The target is a winged helix-turn-helix transcriptional regulator of the MarR family, from Phyllobacteriaceae. The site takes in two neighbouring helices and the loop between them, the strands and loop of the wing, and the C-terminal helix with its tail. The binder is an antibody Fv.

Target sequence: MENQLGQLSKAIAFLAEFRKLDSEMQMQTALIFLLIAKDEGCSVRDLEQLTGLTSASCSRNVAALSDVGRKGNPGHNLVAVKVDADDRRQRNLFLTTKGRAVLASALEGFRNAD

Starting Fv: VH: QVQLQESGAEVMKPGASVKISCKATGYTLATGSMEWVKQRPGHGLEWIGEIWSLYRLIYYNEKFKGKATFTADTSSNTAYMQLSSLTSEDSAVYYCAREFMGRSYWGQGTTLTVSS VL: DIELTQSPATLSVTPGDSVSLSCRASQSVLSLLHWYQQKSHESPRLLIKYATQSISGIPSRFSGSGSGTDFTLSINSVETEDFGMYFCQQNLLQPYTFGGGTKLEIK

Predicted starting complex, target first:
């Protein structure tokens, strides 16, 4: 059941959920989505620290995940950006309802809560 | 704003079970997660595991598998940890904890004493 | 399990001294390494997240550095309120783990 082949199938199904959104989704984009999901309310600076990417690169990936998108392409609407109440230059990152639904589908093979 | 309030101290006999509660305010447990941590003098802090109700994910540290059981009641916004088959090794302070909005929130701790 | 080794186990210092606490991971935790302070009979308090990131309300004398496997918490000009236990924690791979702690005490 939880042998090596079963774990590979869960990983493939996980990746397939992201490919439904964009068959050529960059790994960095998916990684940033998961990091936000892990720590909702994190900042772009947190993502820079966690990924080693530049501020510009993190911002482009967040835009791709949001309802803003990137040049010429609509966003996936998985992430919402909110201005921090205490620092207007800081943006805090959260999952949208769609983002949570996509994550739930991607994590389906790992469910065990009861 | 976020507050985690645990149930009070417990004194139990070996072999019994106990259920520790962690009520959250300012944080919605239905879409969030909760972690549990054990602290004994001389053993430091031990992560017991976490529950993430929305995604139906529960992880138990192998050391606590079969010992600890997590549940959550989203209607009361309360997480629970049950400890079974208590021994003196279970005497400790138990914390619920959650990282949210760039901060870490901890319950006040529940002291469990298991004495024969 | 990822083992976190903190050193030294105890630091005896005079208020005003500057100190560094070490945390070493048995394998890379990237930057998912966090520093906590715990005073007697209190819950742990987060000082630094993601190895280097400051926390609102924490004095600026606390700073963190490092990535991968080697991490340092620095306290510039220790104050009497800083004495207590310091723990590092990783949350990259379950089970999440804590270091054994460094006790900061008055000389």
């Amino acid at each position: 059941m939880e042998n090596q082949l079963g774990q590979l199938s869960k990983a493939i199904a996980f990746l397939a959920e992201f490919r439904k959104l964009d068959s050529e989704m960059q790994m960095q984009t998916a990684l940033i989505f998961l990091l936000i999901a892990k720590d909702e309310g994190c900042s772009v600076r947190d993502l820079e620290q966690l990924t080693g990417l530049t501020s510009a690169s993190c911002s482009r990936n967040v835009a791709a995940l949001s309802d803003v998108g990137r040049k010429g392409n609509p966003g996936h609407n998985l992430v919402a950006v909110k201005v921090d109440a205490d620092d207007r230059r800081q943006r805090n990152l959260f999952l949208t309802t769609k983002g949570r639904a996509v994550l739930a589908s991607a994590l389906e093979g790992f469910r065990n809560a009861d | 704003q976020v507050q985690l309030q645990e149930s009070g101290a417990e004194v139990m006999k070996p072999g019994a079970s106990v259920k520790i509660s962690c009520k959250a305010t300012g944080y919605t447990l239905a879409t969030g997660s909760m972690e549990w941590v054990k602290q004994r003098p001389g053993h430091g802090l031990e992560w017991i595991g976490e529950i993430w109700s929305l995604y139906r994910l529960i992880y138990y540290n192998e050391k606590f598998k079969g010992k600890a059981t997590f549940t959550a009641d989203t209607s009361s916004n309360t997480a629970y940890m049950q400890l079974s088959s208590l021994t003196s090794e279970d005497s400790a302070v138990y914390y619920c904890a959650r990282e949210f909005m760039g901060r870490s929130y901890w319950g006040q701790g529940t002291t469990l004493t298991v004495s024969s | 399990d990822i083992e976190l080794t903190q050193s030294p186990a105890t630091l005896s210092v005079t208020p005003g001294d500057s100190v560094s606490l070490s945390c070493r991971a048995s394998q890379s935790v990237l930057s998912l390494l966090h520093w906590y302070q715990q005073k007697s009979h209190e819950s742990p308090r987060l000082l630094i997240k993601y190895a280097t990131q400051s926390i609102s309300g924490i004095p600026s004398r606390f700073s963190g550095s490092g990535s991968g496997t080697d991490f340092t918490l620095s306290i510039n000009s220790v104050e009497t309120e800083d004495f207590g236990m310091y723990f590092c924690q990783q949350n990259l791979l379950q089970p999440y783990t804590f270091g054994g702690g460094t006790k900061l005490e008055i000389k």

Numbering runs sequentially along each chain. Binder residues are marked heavy or light, and the rest belong to the target. All the complexes here are models, and every binding outcome is a prediction drawn from them. Each step modifies the best design so far, the incumbent, and is compared with it.

The first step puts asparagine in place of light Tyr50, in CDR-L2. The tyrosine hydrogen-bonds to target Asp39, lies against Asp46 and Leu50, and has a backbone hydrogen bond to Gln49. The variant comes out behind in the prediction. Asparagine keeps the backbone bond and Leu50 but loses both aspartates, and light Ser31 loses its bond to Gln49. The shorter side chain probably cannot span this surface.

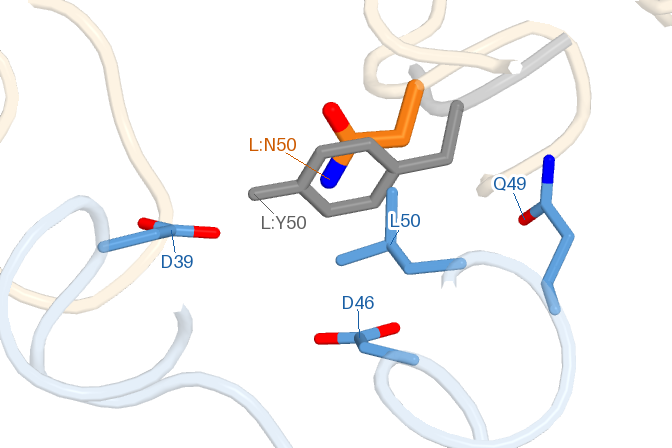
Asparagine in place of light Tyr50, near target Asp39, Asp46, Gln49 and Leu50, with the old side chain gray, the new one orange and the target's residues blue. Throughout, dashed lines are the polar contacts of just the one model drawn; a bond that most other predictions lack is treated as absent in the text.

In the same loop, leucine goes in place of light Gln53, which rests on target Gln49. The prediction is about level. Leucine touches both Gln49 and Asp46, while light Leu32 slips off Lys38. Position 53 seems not to need a polar tip, but the starting design remains the incumbent.

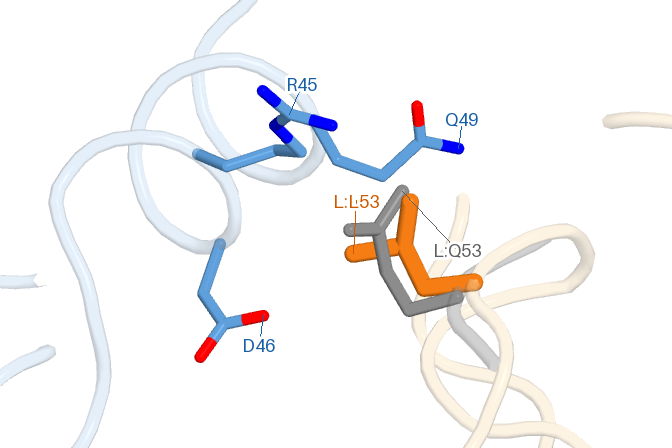
Leucine in place of light Gln53, with target Arg45, Asp46 and Gln49.

Next comes phenylalanine in place of light Leu32, a CDR-L1 residue packed against target Lys38 and Leu50. This is predicted to be helpful and is carried forward. The ring keeps both contacts and reaches Leu35 as well, plausibly covering more of the nonpolar patch formed by the two leucines and the lysine's stem.

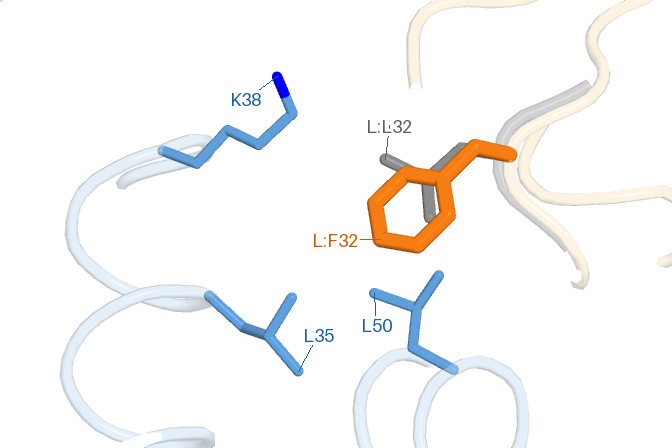
Phenylalanine in place of light Leu32, with target Leu35, Lys38 and Leu50.

Aspartate in place of light Asn91 alters a CDR-L3 residue whose backbone hydrogen-bonds to target Lys38. The change is predicted to be harmless, without any gain, and is not kept. The backbone bond persists and no salt bridge appears, so the new charge apparently goes unused.

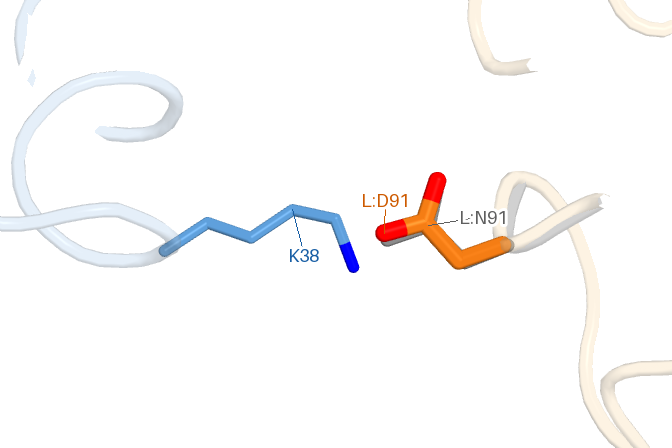
Aspartate in place of light Asn91, with target Lys38.

In CDR-H3, asparagine goes in place of heavy Met101, which leans on target Phe94. This variant comes out ahead in the prediction and becomes the incumbent. The Phe94 contact gives way to a backbone-to-backbone hydrogen bond with Glu40, and light Ser56 gains a bond to Asp86. A small polar residue may seat the loop better, though methionine made the same backbone bond in the starting model, so the explanation is incomplete.

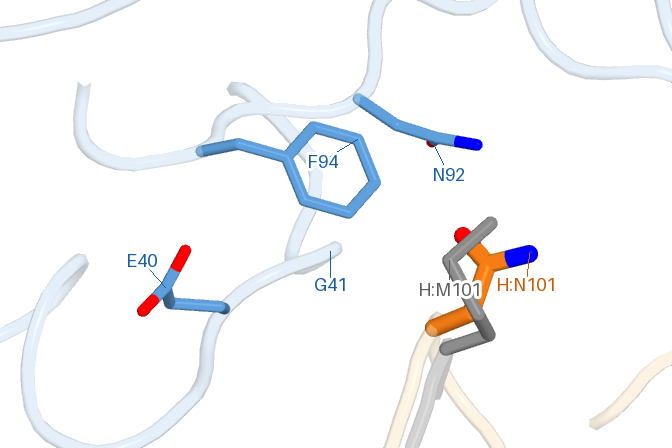
Asparagine in place of heavy Met101, with target Glu40, Gly41, Asn92 and Phe94.

Three light-chain changes then arrive together: asparagine in place of Phe32, arginine in place of Ser56 and valine in place of Asn91. The old residues supply, respectively, the packing on target Leu35, Lys38 and Leu50, the bond to Asp86 and the backbone bond to Lys38. The set is predicted to be very harmful, and the model finds no reliable pose. Losing the aromatic ring is a plausible cause, but the three effects cannot be separated.

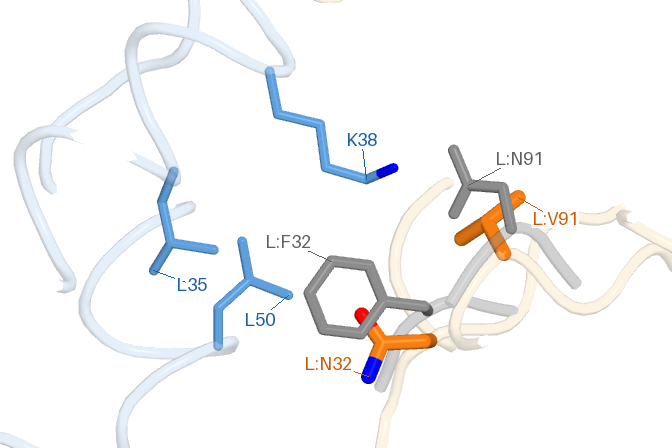
Asparagine in place of light Phe32 and valine in place of light Asn91, overlaid on the earlier pose with target Leu35, Lys38 and Leu50.

Light Ser31, in CDR-L1, touches target Gln49 and hydrogen-bonds to it. With asparagine in its place, the design falls behind in the prediction. The contact survives but the bond does not, suggesting that the short hydroxyl has a geometry the longer amide cannot match.

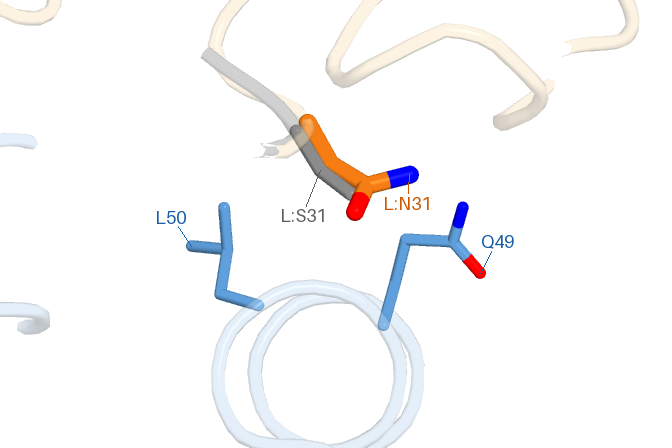
Asparagine in place of light Ser31, with target Gln49 and Leu50.

Over in CDR-H2, tyrosine goes in place of heavy Arg56. The arginine packs against target Arg111, despite their like charges, and against Ala113, while its backbone pairs with Asn112 and Ala113. The prediction hardly moves, and arginine stays. Tyrosine removes the charge clash, keeps the pairing and adds a contact with Asp114, so the backbone probably matters more here than the charge.

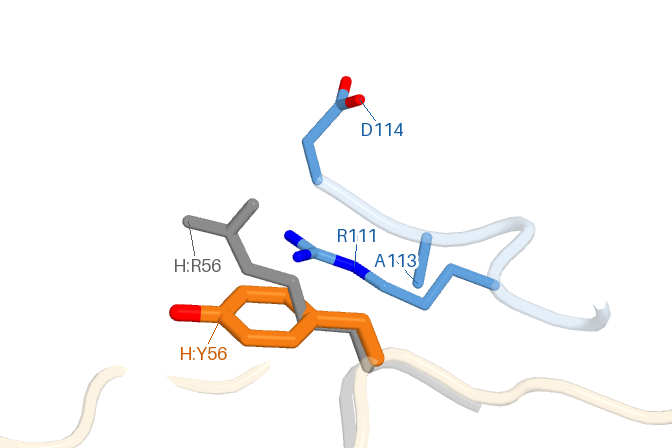
Tyrosine in place of heavy Arg56, with target Arg111, Ala113 and Asp114.

Threonine in place of heavy Ile58 replaces a residue that packs on target Ala113 and has a backbone bond to Asn112. The change is predicted to be harmful. Threonine adds a second bond to Asn112, but both it and heavy Arg56 lose hold of Ala113. Nonpolar bulk at position 58 seems to steady the tail better than an extra hydrogen bond does.

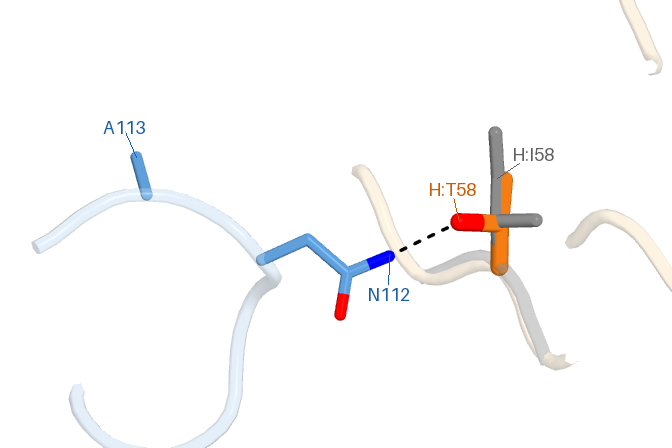
Threonine in place of heavy Ile58, with target Asn112 and Ala113.

The next step combines three heavy-chain changes: glycine in place of Ser33, methionine in place of Glu99 and tryptophan in place of Phe100. The serine, in CDR-H1, has no steady target contact, the glutamate only grazes target Asp39, and the phenylalanine lies on Phe94. The combination comes out ahead in the prediction, and all three are carried forward.

Glycine makes no steady contact either, but methionine packs on target Asp39 and tryptophan on Glu40 and Phe94. Heavy Asn101 gains a bond to Asn92, and heavy Gly102 pairs with the backbone of Gly41. Removing a negative charge beside an acidic loop may let CDR-H3 settle closer, although this step cannot assign the credit.

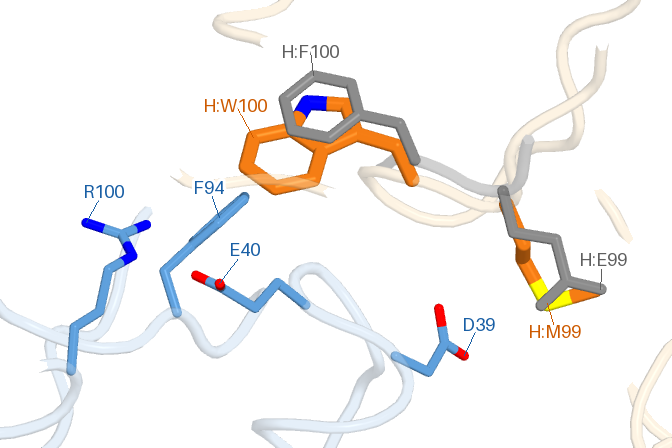
Tryptophan in place of heavy Phe100 and methionine in place of heavy Glu99, with target Asp39, Glu40, Phe94 and Arg100.

Another step puts aspartate in place of heavy Asn101, lysine in place of heavy Arg103 and phenylalanine in place of light Tyr50. The asparagine now engages target Glu40, Asn92 and Phe94, the arginine forms a salt bridge with Asp86, and the tyrosine bonds to Asp39 amid its other contacts. The variant lands far behind in the prediction, with no dependable pose. These changes look conservative, but they bring an acid near Glu40, alter a salt bridge and delete a hydroxyl, any of which could contribute.

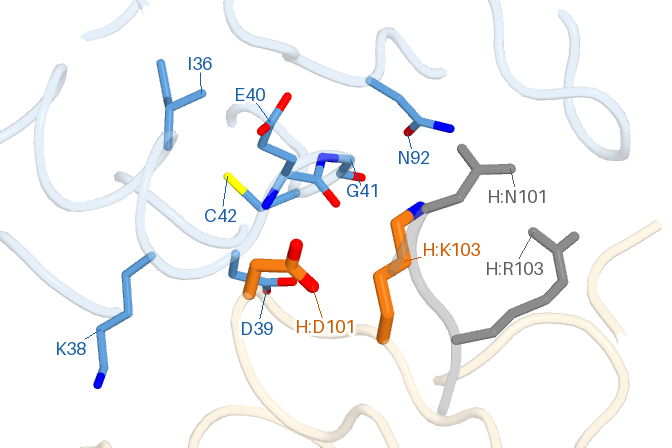
Aspartate in place of heavy Asn101 and lysine in place of heavy Arg103, overlaid on the earlier pose with target Asp39, Glu40, Asn92 and their neighbours.

Then come lysine in place of heavy Thr31, proline in place of heavy Arg56 and histidine in place of light Ser31. The threonine rests on target Arg100, the arginine pairs with the tail, and the serine bonds to Gln49. Together they are predicted to be severely harmful, and the complex cannot be placed with confidence. Proline lacks a backbone NH and could disrupt the pairing, lysine may repel Arg100, and histidine may not fit the serine's spot, but none is tested alone.

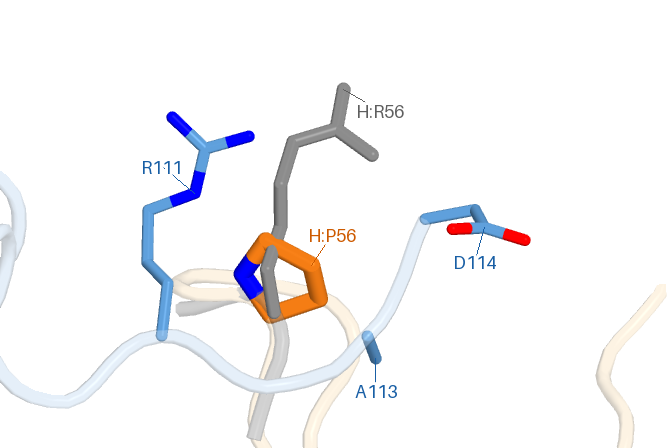
Proline in place of heavy Arg56, overlaid on the earlier pose with target Arg111, Ala113 and Asp114.

The following step tries tryptophan in place of heavy Tyr55, isoleucine in place of heavy Leu57 and methionine in place of light Phe32. The tyrosine covers target Leu103, Ala104 and Leu107, the leucine touches Phe110, and the phenylalanine sits on Leu35, Lys38 and Leu50. In the prediction, the incumbent stays ahead. Both heavy positions keep their contacts, and isoleucine adds Leu107, but methionine misses Leu35 and CDR-H3 loses contacts at Glu40 and Gly41. That fits a preference for a ring at light position 32, without proving it.

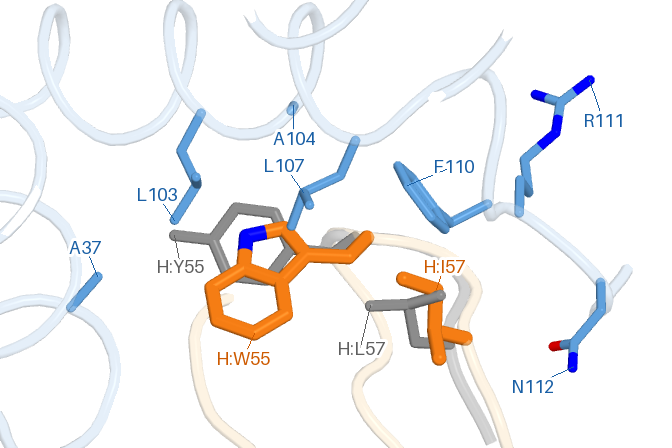
Tryptophan in place of heavy Tyr55 and isoleucine in place of heavy Leu57, with target Leu103, Ala104, Leu107, Phe110 and their neighbours.

Leucine in place of heavy Ile58 revisits the contacts with target Asn112 and Ala113. It is predicted to be harmless and is not adopted. Both contacts remain, which, set beside threonine, suggests that nonpolar bulk counts for more than exact branching.

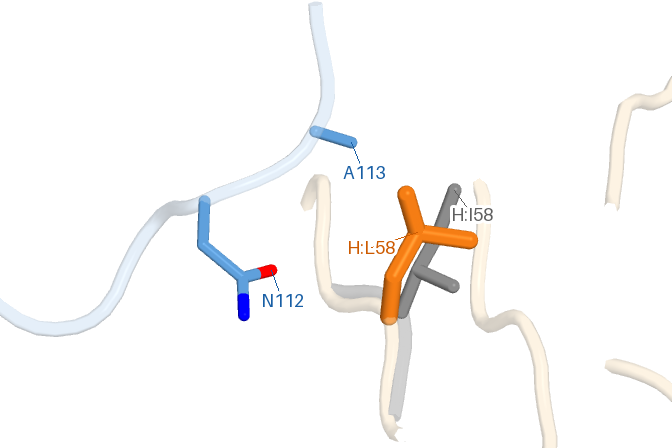
Leucine in place of heavy Ile58, with target Asn112 and Ala113.

Leucine is also tried in place of light Tyr50, which touches target Asp39, Asp46, Gln49 and Leu50. The design comes out far behind in the prediction. Leucine holds the latter three but loses Asp39, and CDR-H3 rearranges, giving up its backbone bond to Glu40 and the tryptophan's contact with Phe94. Since asparagine also misses Asp39, the likely requirement is a long side chain that can donate a hydrogen bond to it.

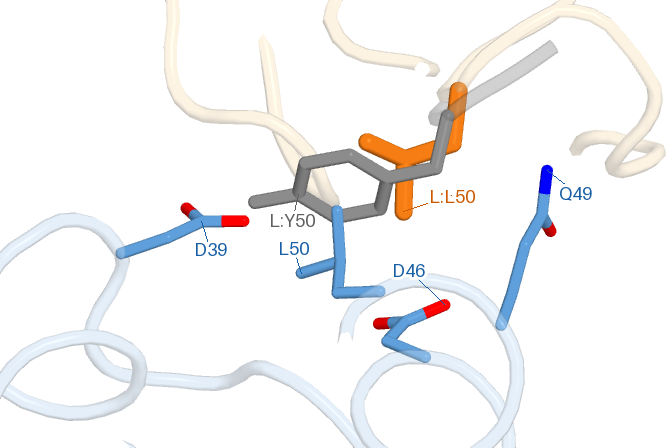
Leucine in place of light Tyr50, with target Asp39, Asp46, Gln49 and Leu50.

Three amides go in next: asparagine in place of heavy Arg56, glutamine in place of heavy Leu57 and asparagine in place of light Thr52. The old residues hold the target's tail, Phe110 and, through a hydrogen bond, Gln49. The predicted harm is large. The new residues merely brush Arg111, Leu107 and Gln49, and heavy Ile58 loses the tail too. CDR-H2 seems to peel away, perhaps because polar groups suit this hydrophobic helix end poorly, though the blame cannot be divided.

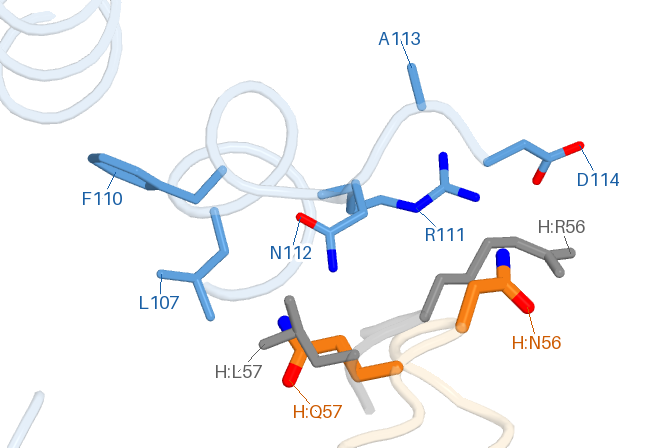
Asparagine in place of heavy Arg56 and glutamine in place of heavy Leu57, with target Leu107 and Phe110 through Asp114.

Methionine in place of light Lys49 changes a framework residue that forms salt bridges with target Asp39 and Asp46. The variant drops far behind in the prediction, and no trustworthy pose emerges. Methionine is similar in length but neutral, so the positive charge between the two acids is very likely what matters.

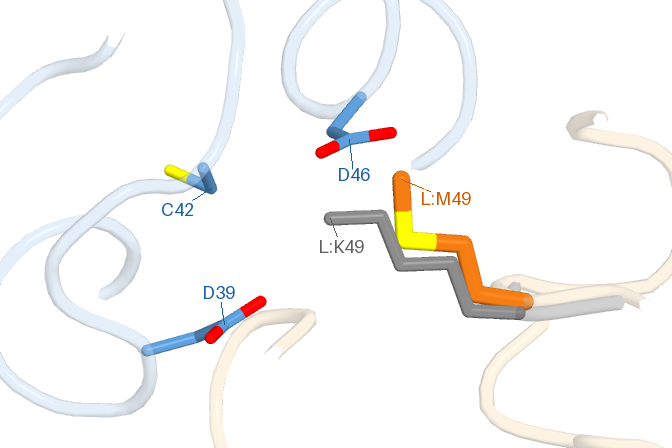
Methionine in place of light Lys49, overlaid on the earlier pose with target Asp39, Cys42 and Asp46.

Phenylalanine in place of heavy Trp100 restores the original residue where tryptophan packs on target Glu40 and Phe94. The two come out about even in the prediction, and tryptophan stays. The smaller ring makes both contacts, so the earlier three-part gain probably owes more to heavy Met99, heavy Gly33 or both.

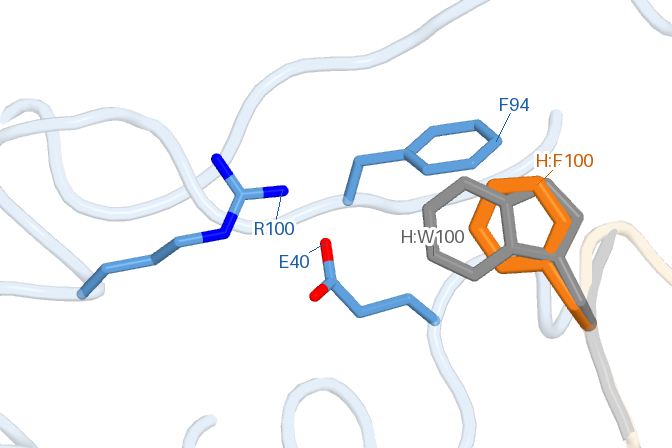
Phenylalanine in place of heavy Trp100, with target Glu40, Phe94 and Arg100.

The best design overall carries light Phe32 with heavy Gly33, Met99, Trp100 and Asn101. It comes out far ahead of the start in the prediction, with a confidently modelled interface.

Final Fv: VH: QVQLQESGAEVMKPGASVKISCKATGYTLATGGMEWVKQRPGHGLEWIGEIWSLYRLIYYNEKFKGKATFTADTSSNTAYMQLSSLTSEDSAVYYCARMWNGRSYWGQGTTLTVSS VL: DIELTQSPATLSVTPGDSVSLSCRASQSVLSFLHWYQQKSHESPRLLIKYATQSISGIPSRFSGSGSGTDFTLSINSVETEDFGMYFCQQNLLQPYTFGGGTKLEIK

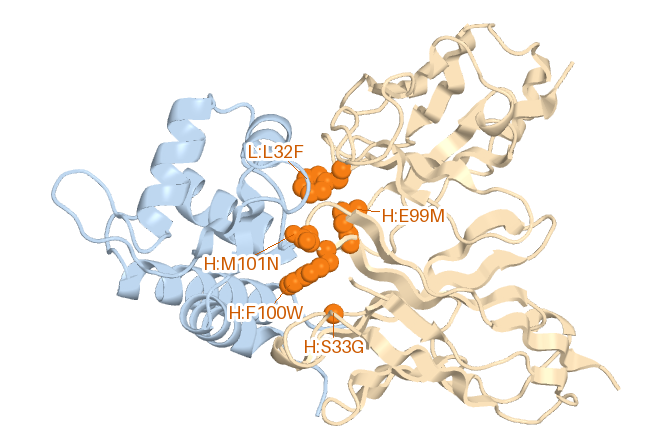
The whole final complex, with the target pale blue, the binder pale orange and the side chains that differ from the start as orange spheres.

The predictions favor a binder that meets target Asp39 and Asp46 with a positive charge at light 49 and a tyrosine at light 50. Beside these, they favor an aromatic ring at light 32 over Leu35, Lys38 and Leu50, and a small hydroxyl at light 31 for Gln49. CDR-H3 does best with asparagine at heavy 101, either tested ring at 100 and, less certainly, a neutral residue at 99. In CDR-H2, the favored designs keep hydrophobic side chains at heavy 55, 57 and 58, and the backbone at 56 paired with the tail.

The changes to avoid are neutralizing light Lys49, shortening light Tyr50, enlarging light Ser31 and making heavy 58 small and polar. On the weaker evidence of combined changes, the predictions also argue against acids in CDR-H3 near Asp39 and Glu40, and against proline or polar replacements where CDR-H2 meets the last helix and tail.